# Nanobody design against the ribosomal processing protease Prp

The nanobody covered a surface of Prp, a bacterial ribosomal processing cysteine protease, where a helix runs beside several strands and loops. Hydrophobic side chains lie there among exposed backbone groups and a few acidic residues.

Target sequence: MIQIRIREVDGHFIGLHFSGHAGSDEPGRDLICAAISSIAFGTLNALETMKPQQKLSVEENEIDIEVLNPDQVTDTILRTAYIQCETVRDQNQEFIQIKKEKVK

Starting nanobody: QVQLQESGGGLVQPGGSLRLSCAASGSNIRFMTMGWYRQPPGKQREWVATISYNGSTKYADSVKGRFAISRDNAKNTVYLQMNDLKPEDTAVYYCNASLLYLSSWGQGTQVTVSS

The two are predicted to dock like this:
């Protein structure tokens, strides 16, 4: 199951985490994995282009984004990624779990 | 979609050197894990070397000390420097790019090490 976690402080998105694995070879899973990976990749590129110097960890099976200097631009980028992940999840709930976590 | 094109293969005598290149297009490779794999005649594809987005490298035991993987993100290209080549290094060499669940492969370049 793909795990997507959003970290939020006072209504602002400050973190985005992707983990988990594709599971079995059921039909359609490659498309779901491709969609989520593309959203993650696009989000990394958007941050590097528009608001570089965020804290990024990119490993083979795991991506973590931590916003160090939150502003409207970084919030918009992460909210867009969240909405896109929800769009993919809405018809693929058995493969994707999305959690929004409030942090103090 | 990232598209990968290998080049630099050829025929070389034992003890020789070759430098393989993998040119990427369609996407930048900045955040991707890049790797080289090879398929010897009549055998399964095997891992050779990996370079992470931050430049960390790993090598198969059979090539340690002889091969060096590197990346140039500005040129969107990955390299494999192969020194002290041996007949057992004869294979088709493939470039790989991966990020999270995405994986893309090049078409391969032939390396032949023969007297």
């Amino acid at each position: 199951m793909i795990q997507i976690r959003i970290r939020e402080v006072d209504g602002h998105f400050i973190g985005l985490h992707f983990s988990g694995h594709a599971g079995s070879d059921e039909p359609g899973r490659d498309l779901i994995c491709a969609a989520i990976s593309s959203i993650a990749f696009g989000t990394l590129n958007a941050l590097e282009t528009m608001k570089p110097q965020q804290k990024l960890s990119v490993e083979e099976n795991e991506i973590d984004i931590e916003v160090l200097n939150p502003d409207q631009v970084t919030d918009t980028i992460l909210r867009t990624a969240y909405i896109q992940c929800e769009t993919v999840r809405d018809q693929n709930q058995e493969f994707i779990q999305i959690k929004k976590e409030k942090v103090k | 979609q990232v598209q990968l094109q290998e080049s630099g293969g050829g025929l070389v005598q034992p003890g020789g050197s070759l430098r393989l290149s993998c040119a990427a297009s369609g996407s930048n490779i900045r955040f991707m894990t890049m790797g080289w794999y090879r398929q010897p005649p009549g055998k399964q594809r095997e891992w050779v070397a990996t370079i992470s987005y931050n430049g960390s490298t790993k090598y198969a035991d059979s090539v340690k000390g002889r091969f060096a993987i590197s990346r140039d993100n500005a040129k969107n290209t990955v390299y494999l420097q192969m020194n002290d080549l041996k007949p057992e290094d004869t294979a088709v060499y493939y470039c790989n790019a991966s990020l999270l669940y995405l994986s893309s492969w090049g078409q391969g370049t032939q390396v032949t090490v023969s007297s």

Numbering is sequential along each chain and follows no antibody scheme. Initially, the binder's CDR1 lay along the target helix from F41 to E48, CDR2 met target L56 and V58, and CDR3 reached toward target C33 and S37. All structures and effects on binding were computed with a model, not measured.

## Mutant 1

Changing L to Y at position 100 in CDR3 weakened predicted binding. The leucine had rested among target F18, S37, N61 and I63, and the mutant could not be placed reliably. A larger, more polar ring may fit that space poorly.

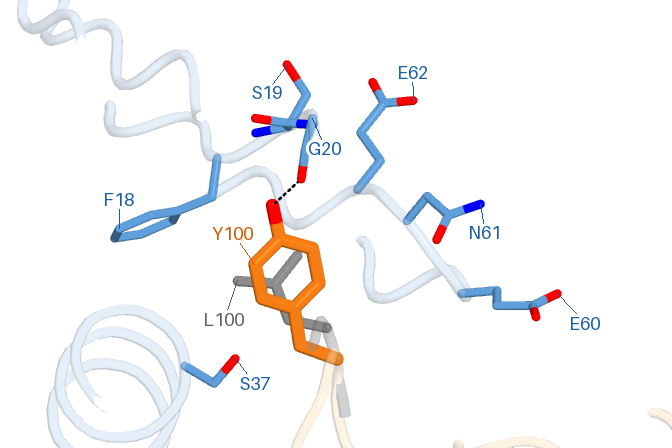
L to Y at position 100, with the old side chain gray, the new one orange, and target residues including F18, S37 and N61 blue. Dashes in these pictures mark polar contacts in a single prediction; a bond that most other predictions lack is treated as absent in the text.

## Mutant 2

Y to E at position 101 with L to P at position 102 was computed to be highly unfavorable. The tyrosine had contacted target I2, G20 and C33 and hydrogen-bonded to the backbone of S19 and G20, while the leucine met target A34 and S37. No dependable pose emerged; losing the ring and constraining the backbone with proline could both have contributed.

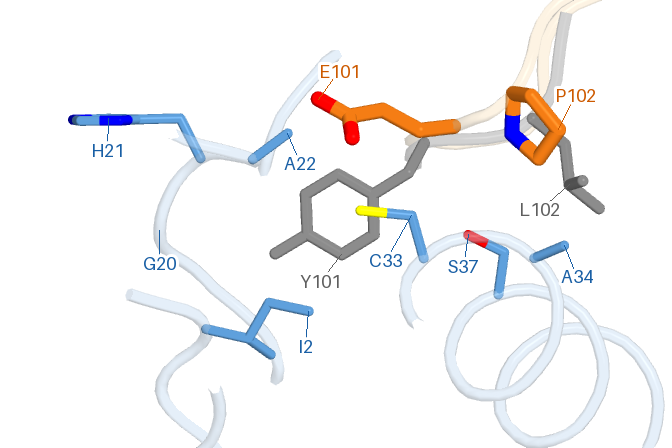
Y to E at position 101 and L to P at position 102, overlaid on the earlier pose near target I2, C33 and S37.

## Mutant 3

This mutant combined R to T at position 30, F to L at position 31, Y to T at position 101 and L to I at position 102. It greatly underperformed in silico. Besides altering CDR3, it removed binder R30, which formed a salt bridge with target E48, and binder F31, which lay against target L44, E48 and L56. Its placement was uncertain, and no single edit could be blamed.

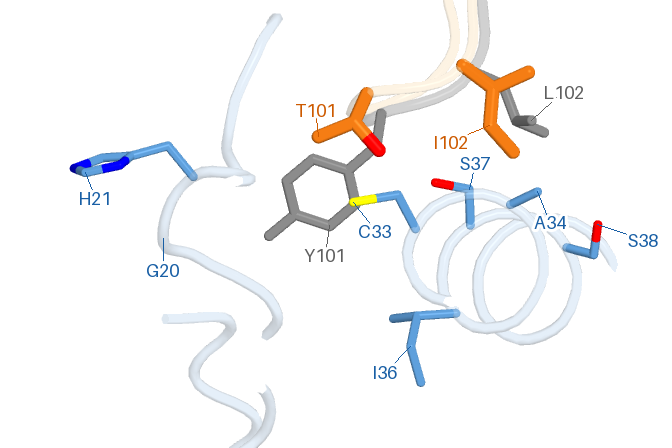
Y to T at position 101 and L to I at position 102, overlaid on the earlier pose near target G20, C33 and A34.

## Mutant 4

Predicted binding was much weaker with S to R at position 27 and F to R at position 31. The original CDR1 residues had met a largely hydrophobic patch including target F41, L44 and L56. Two long, charged side chains plausibly suit it poorly, though their arrangement was unresolved.

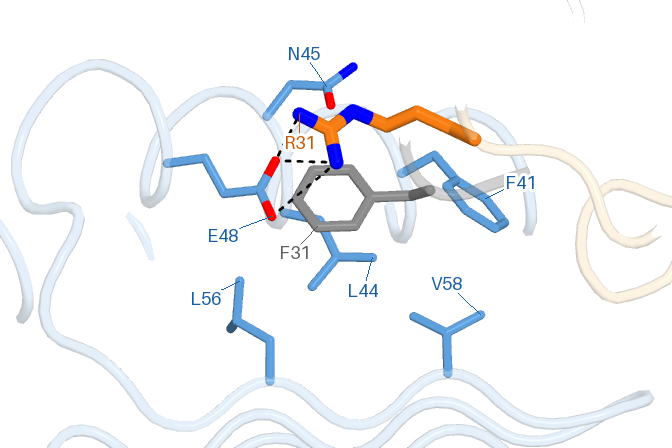
F to R at position 31 beside target L44, E48 and L56.

## Mutant 5

Pairing F to I at position 31 with Y to K at position 53 also underperformed by a wide margin in silico. Binder Y53, in CDR2, had touched target V58 and hydrogen-bonded to the backbone of L56. Removing both rings near this strand may have cost packing, but there was no trustworthy pose to check.

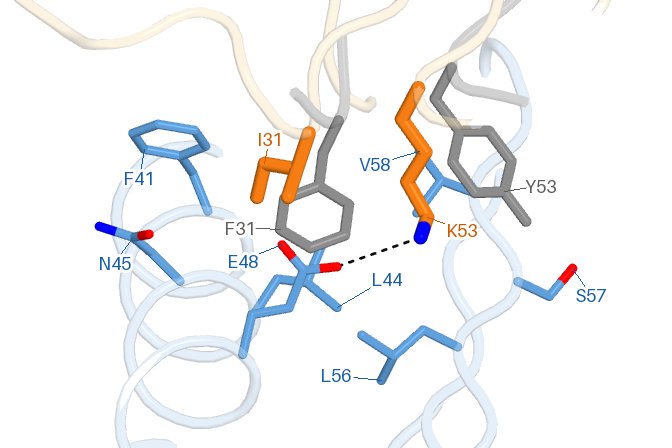
F to I at position 31 and Y to K at position 53 near target L44, L56 and V58.

## Mutant 6

L to I at position 99 strengthened predicted binding, and this mutant replaced the starting design as the baseline. Both CDR3 side chains sat against target F41 and I63, so the contacts did not explain the gain. Isoleucine's branching may simply fit better there.

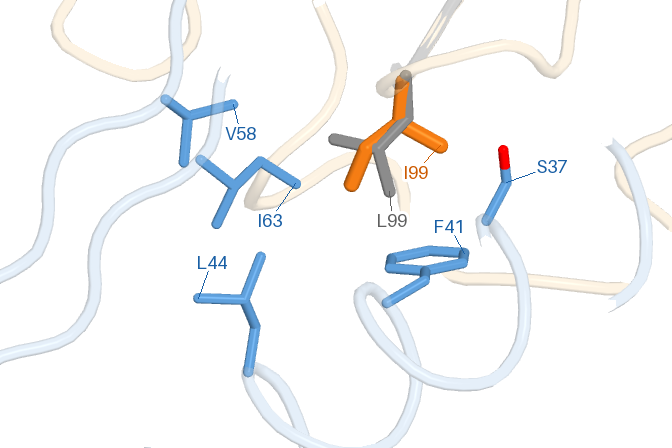
L to I at position 99 with target F41, V58 and I63.

## Mutant 7

R to K at position 30 plus F to I at position 31 underperformed the new baseline in silico. Lysine preserved the salt bridge to target E48. Isoleucine gained target F41 and N45 but lost L56, against which binder Y53 now settled. The phenyl ring's reach may matter, although neither edit was tried alone.

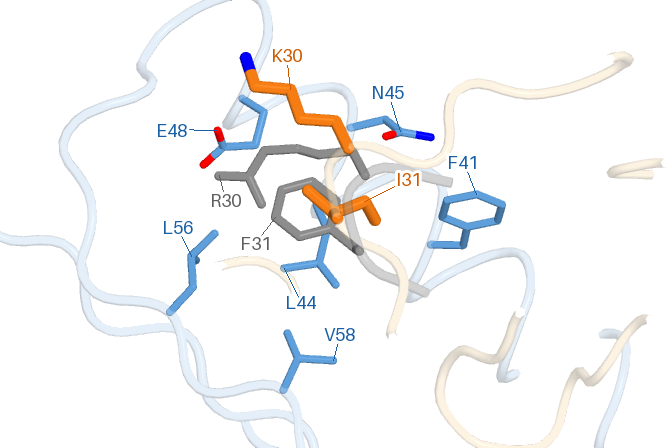
R to K at position 30 and F to I at position 31 near target L44, E48 and L56.

## Mutant 8

N to I at position 28 was computed to be unfavorable. In the baseline this CDR1 asparagine grazed target F41 and N45; isoleucine grazed only F41. Binder S27 lost its contact with F41, although binder Y53 and Y101 picked up target S57 and H21, respectively. The branched side chain may have disturbed the loop.

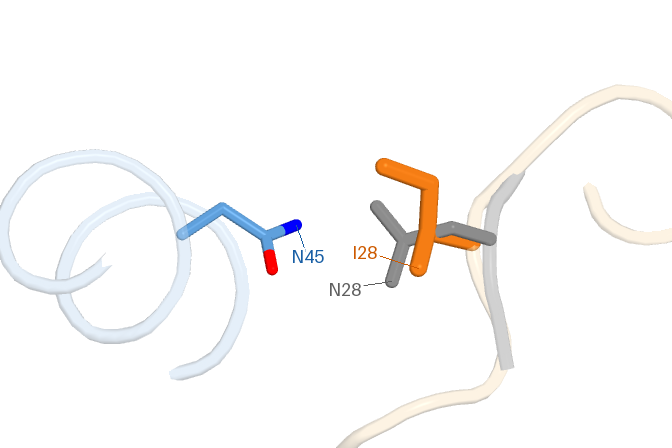
N to I at position 28 beside target N45.

## Mutant 9

With Y to S at position 101 and L to Q at position 102, predicted binding became far weaker. The modelled complex was unreliable, but serine could hardly fill the ring's space by target I2, G20 and C33, and glutamine would offer target A34 a more polar neighbor.

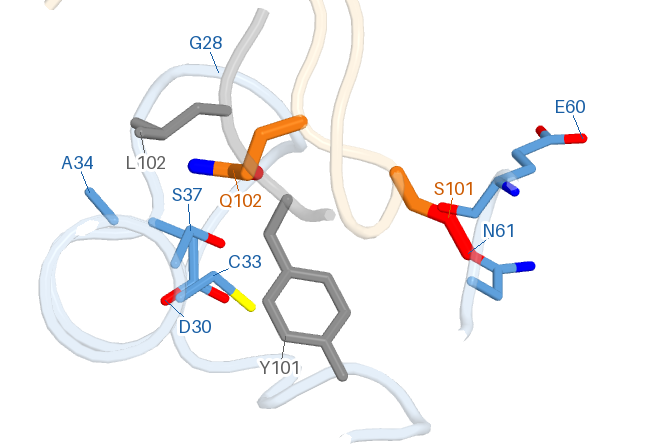
Y to S at position 101 and L to Q at position 102 with target C33, A34 and S37.

## Mutant 10

S to N at position 27 left predicted binding about the same and was not kept. Either small polar residue leaned on target F41.

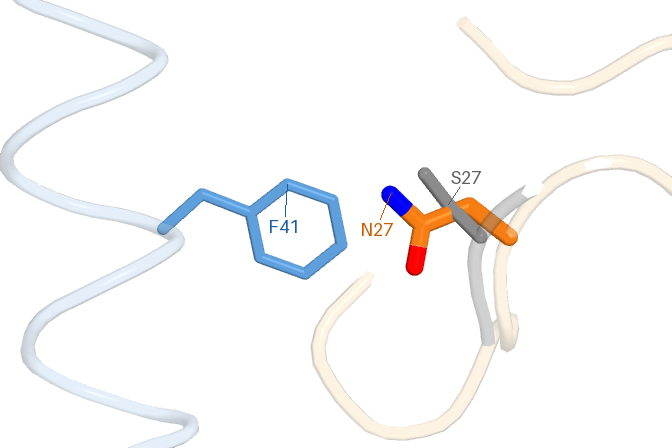
S to N at position 27 beside target F41.

## Mutant 11

On its own, Y to E at position 101 was computed to be strongly unfavorable. Glutamate retained contact with target C33 and the main-chain hydrogen bond to target S37, and added a bond to H21. However, it gave up target I2, S19, G20 and N61, while binder S27 and L100 lost target F41 and F18, respectively. One new polar contact apparently could not replace the tyrosine's packing and bonds.

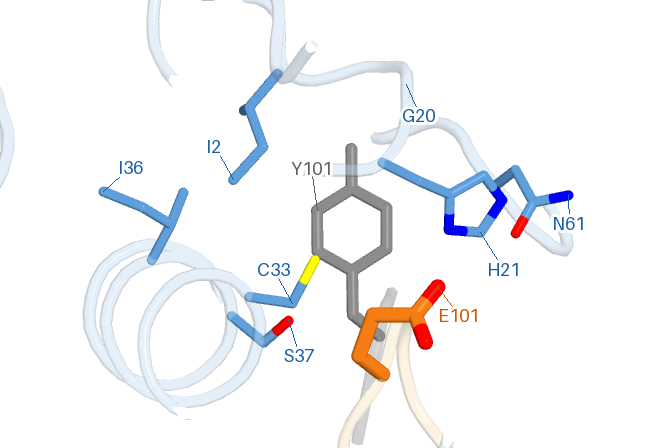
Y to E at position 101 among target I2, H21, C33 and S37.

## Mutant 12

Four edits came together: N to G at position 28, R to H at position 30, N to K at position 54 and Y to W at position 101. The mutant outperformed the baseline in silico, and all four were carried forward.

Tryptophan gave up tyrosine's bonds to the target backbone but lay against target I2, S19, A22 and C33 and hydrogen-bonded to N61. Binder I99 gained target V58, while binder L102 eased away from target S37. Histidine lost the salt bridge to target E48, glycine only brushed target F41, and position 54 had no consistent partner before or after. The broader ring is a plausible contributor, but its effect was not isolated.

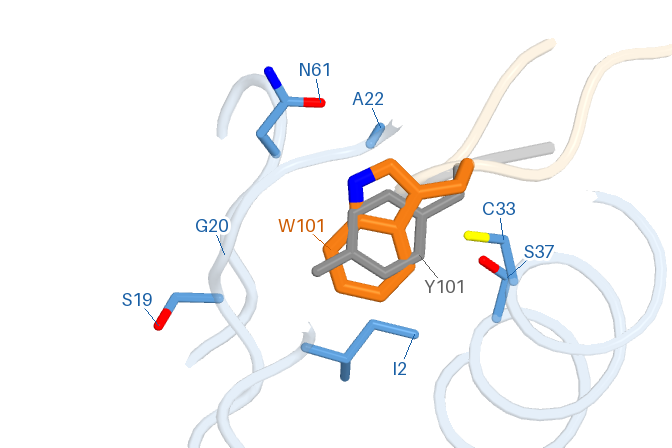
Y to W at position 101 among target I2, A22, C33 and N61.

## Mutant 13

Predicted binding weakened with L to F at position 102. Leucine had skimmed target A34, S37, S38 and F41; phenylalanine skimmed only the first two, and binder I99 lost target V58. The extra bulk may have shifted CDR3.

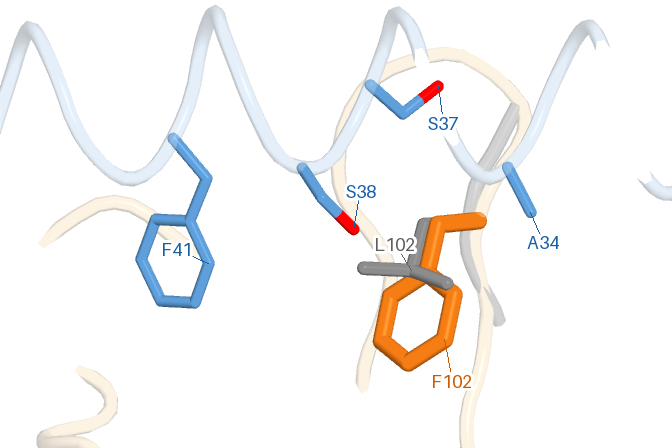
L to F at position 102 beside target A34, S37, S38 and F41.

## Mutant 14

S to N at position 27 with Y to D at position 53 was computed to be favorable and became the baseline. Both new residues made only light contact, and the hydrogen bond to target L56 disappeared. Elsewhere, binder H30 gained a hydrogen bond to target E48, and binder F31 traded target N45 for F41. The benefit may therefore have been indirect, through a resettling of CDR1.

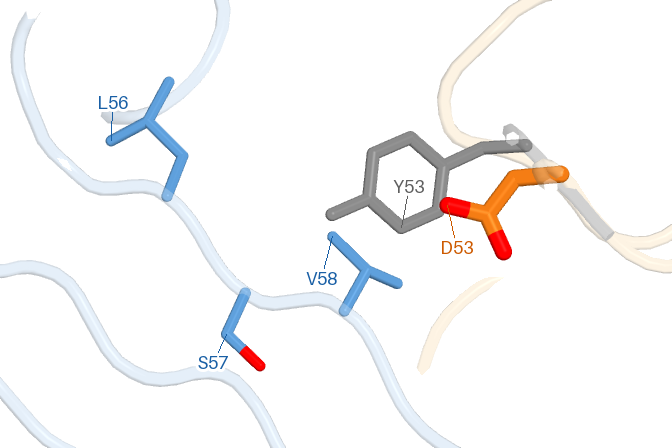
Y to D at position 53 beside target L56, S57 and V58.

## Mutant 15

G to R at position 28 underperformed in silico. Where glycine had lightly touched target F41 and N45, arginine formed a salt bridge with target E48, and binder N27 engaged F41 and N45 more closely. Binder I99 lost target V58, however, suggesting that the added contacts came at a cost to the fit elsewhere.

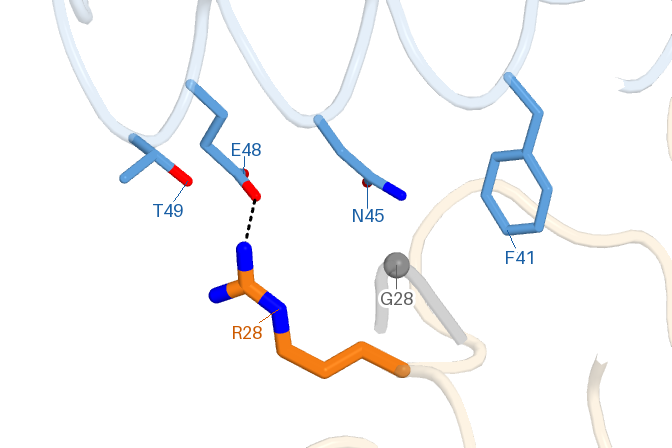
G to R at position 28 with target F41, N45 and E48.

## Mutant 16

N to S at position 27 and G to L at position 28 made predicted binding much weaker. Both original residues had sat loosely by target F41 and N45, and the mutant's placement was uncertain. Since earlier baselines carried serine, leucine's bulk is the likelier cause.

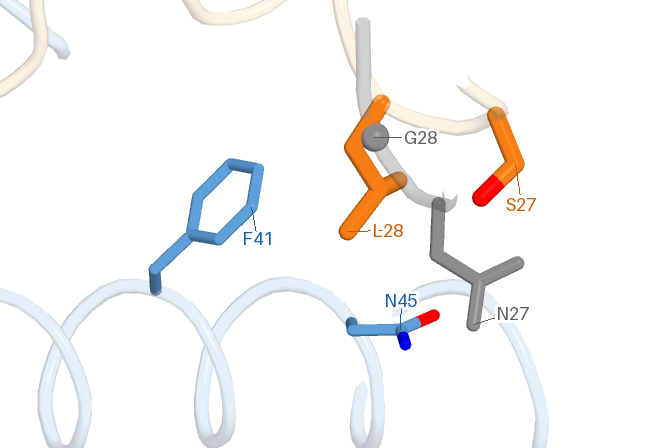
N to S at position 27 and G to L at position 28 near target F41 and N45.

## Mutant 17

The edits were N to D at position 27, D to I at position 53, I to L at position 99 and L to P at position 102. Together they were computed to be highly unfavorable. Binder I99 had contacted target F41, V58 and I63. Reversing that earlier gain and putting proline in CDR3 may both have hurt, but no reliable structure showed how.

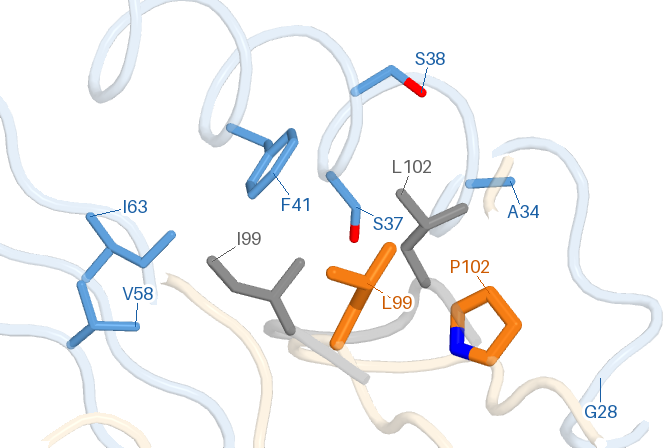
I to L at position 99 and L to P at position 102 with target S37, F41 and I63.

## Mutant 18

D to E at position 53 with I to S at position 99 heavily underperformed in silico. The first edit conserved the charge at a marginal contact with target V58; the second removed a hydrophobic side chain from target F41, V58 and I63. The latter seems more damaging, though the new contacts could not be established.

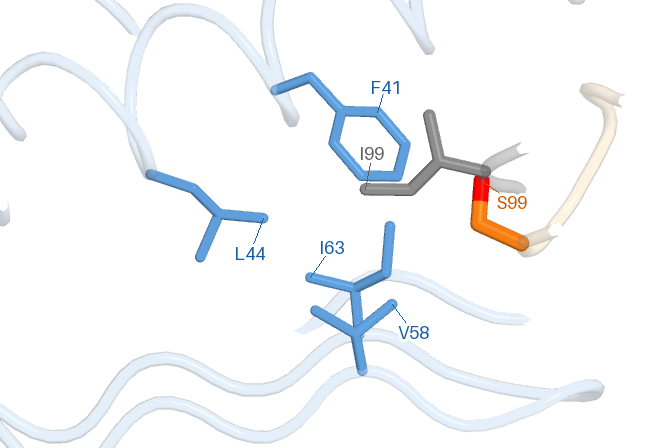
I to S at position 99 with target F41, V58 and I63.

## The resulting design

Mutant 14 was the best overall, with far stronger predicted binding than the start. It carried the new residues N27, G28, H30, D53, K54, I99 and W101.

Final sequence: QVQLQESGGGLVQPGGSLRLSCAASGNGIHFMTMGWYRQPPGKQREWVATISDKGSTKYADSVKGRFAISRDNAKNTVYLQMNDLKPEDTAVYYCNASILWLSSWGQGTQVTVSS

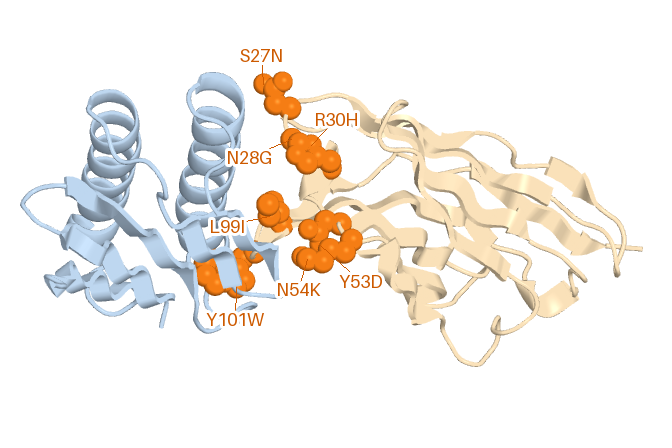
The whole final complex, with the target pale blue, the binder pale orange and side chains that differ from the start as orange spheres.

## What the predictions favored

The predictions favored a hydrophobic CDR3: isoleucine at position 99 against target F41, V58 and I63, leucine at 100 against target F18 and I63, and a large aromatic at 101 beside target I2 and C33. In CDR1, binder F31 and M32 covered the helix around target F41. Polar contacts completed the confidently modelled final interface, with binder H30 bonding to target E48, and binder K54 to target E59 and the V58 backbone, although neither was tested alone.

Predicted binding was weaker in mutants with small or charged residues at 101, aromatics at 100 or 102, or bulky residues at 28. Replacing F31, placing serine at 99 or placing proline at 102 also looked best avoided, on the evidence of combined edits only.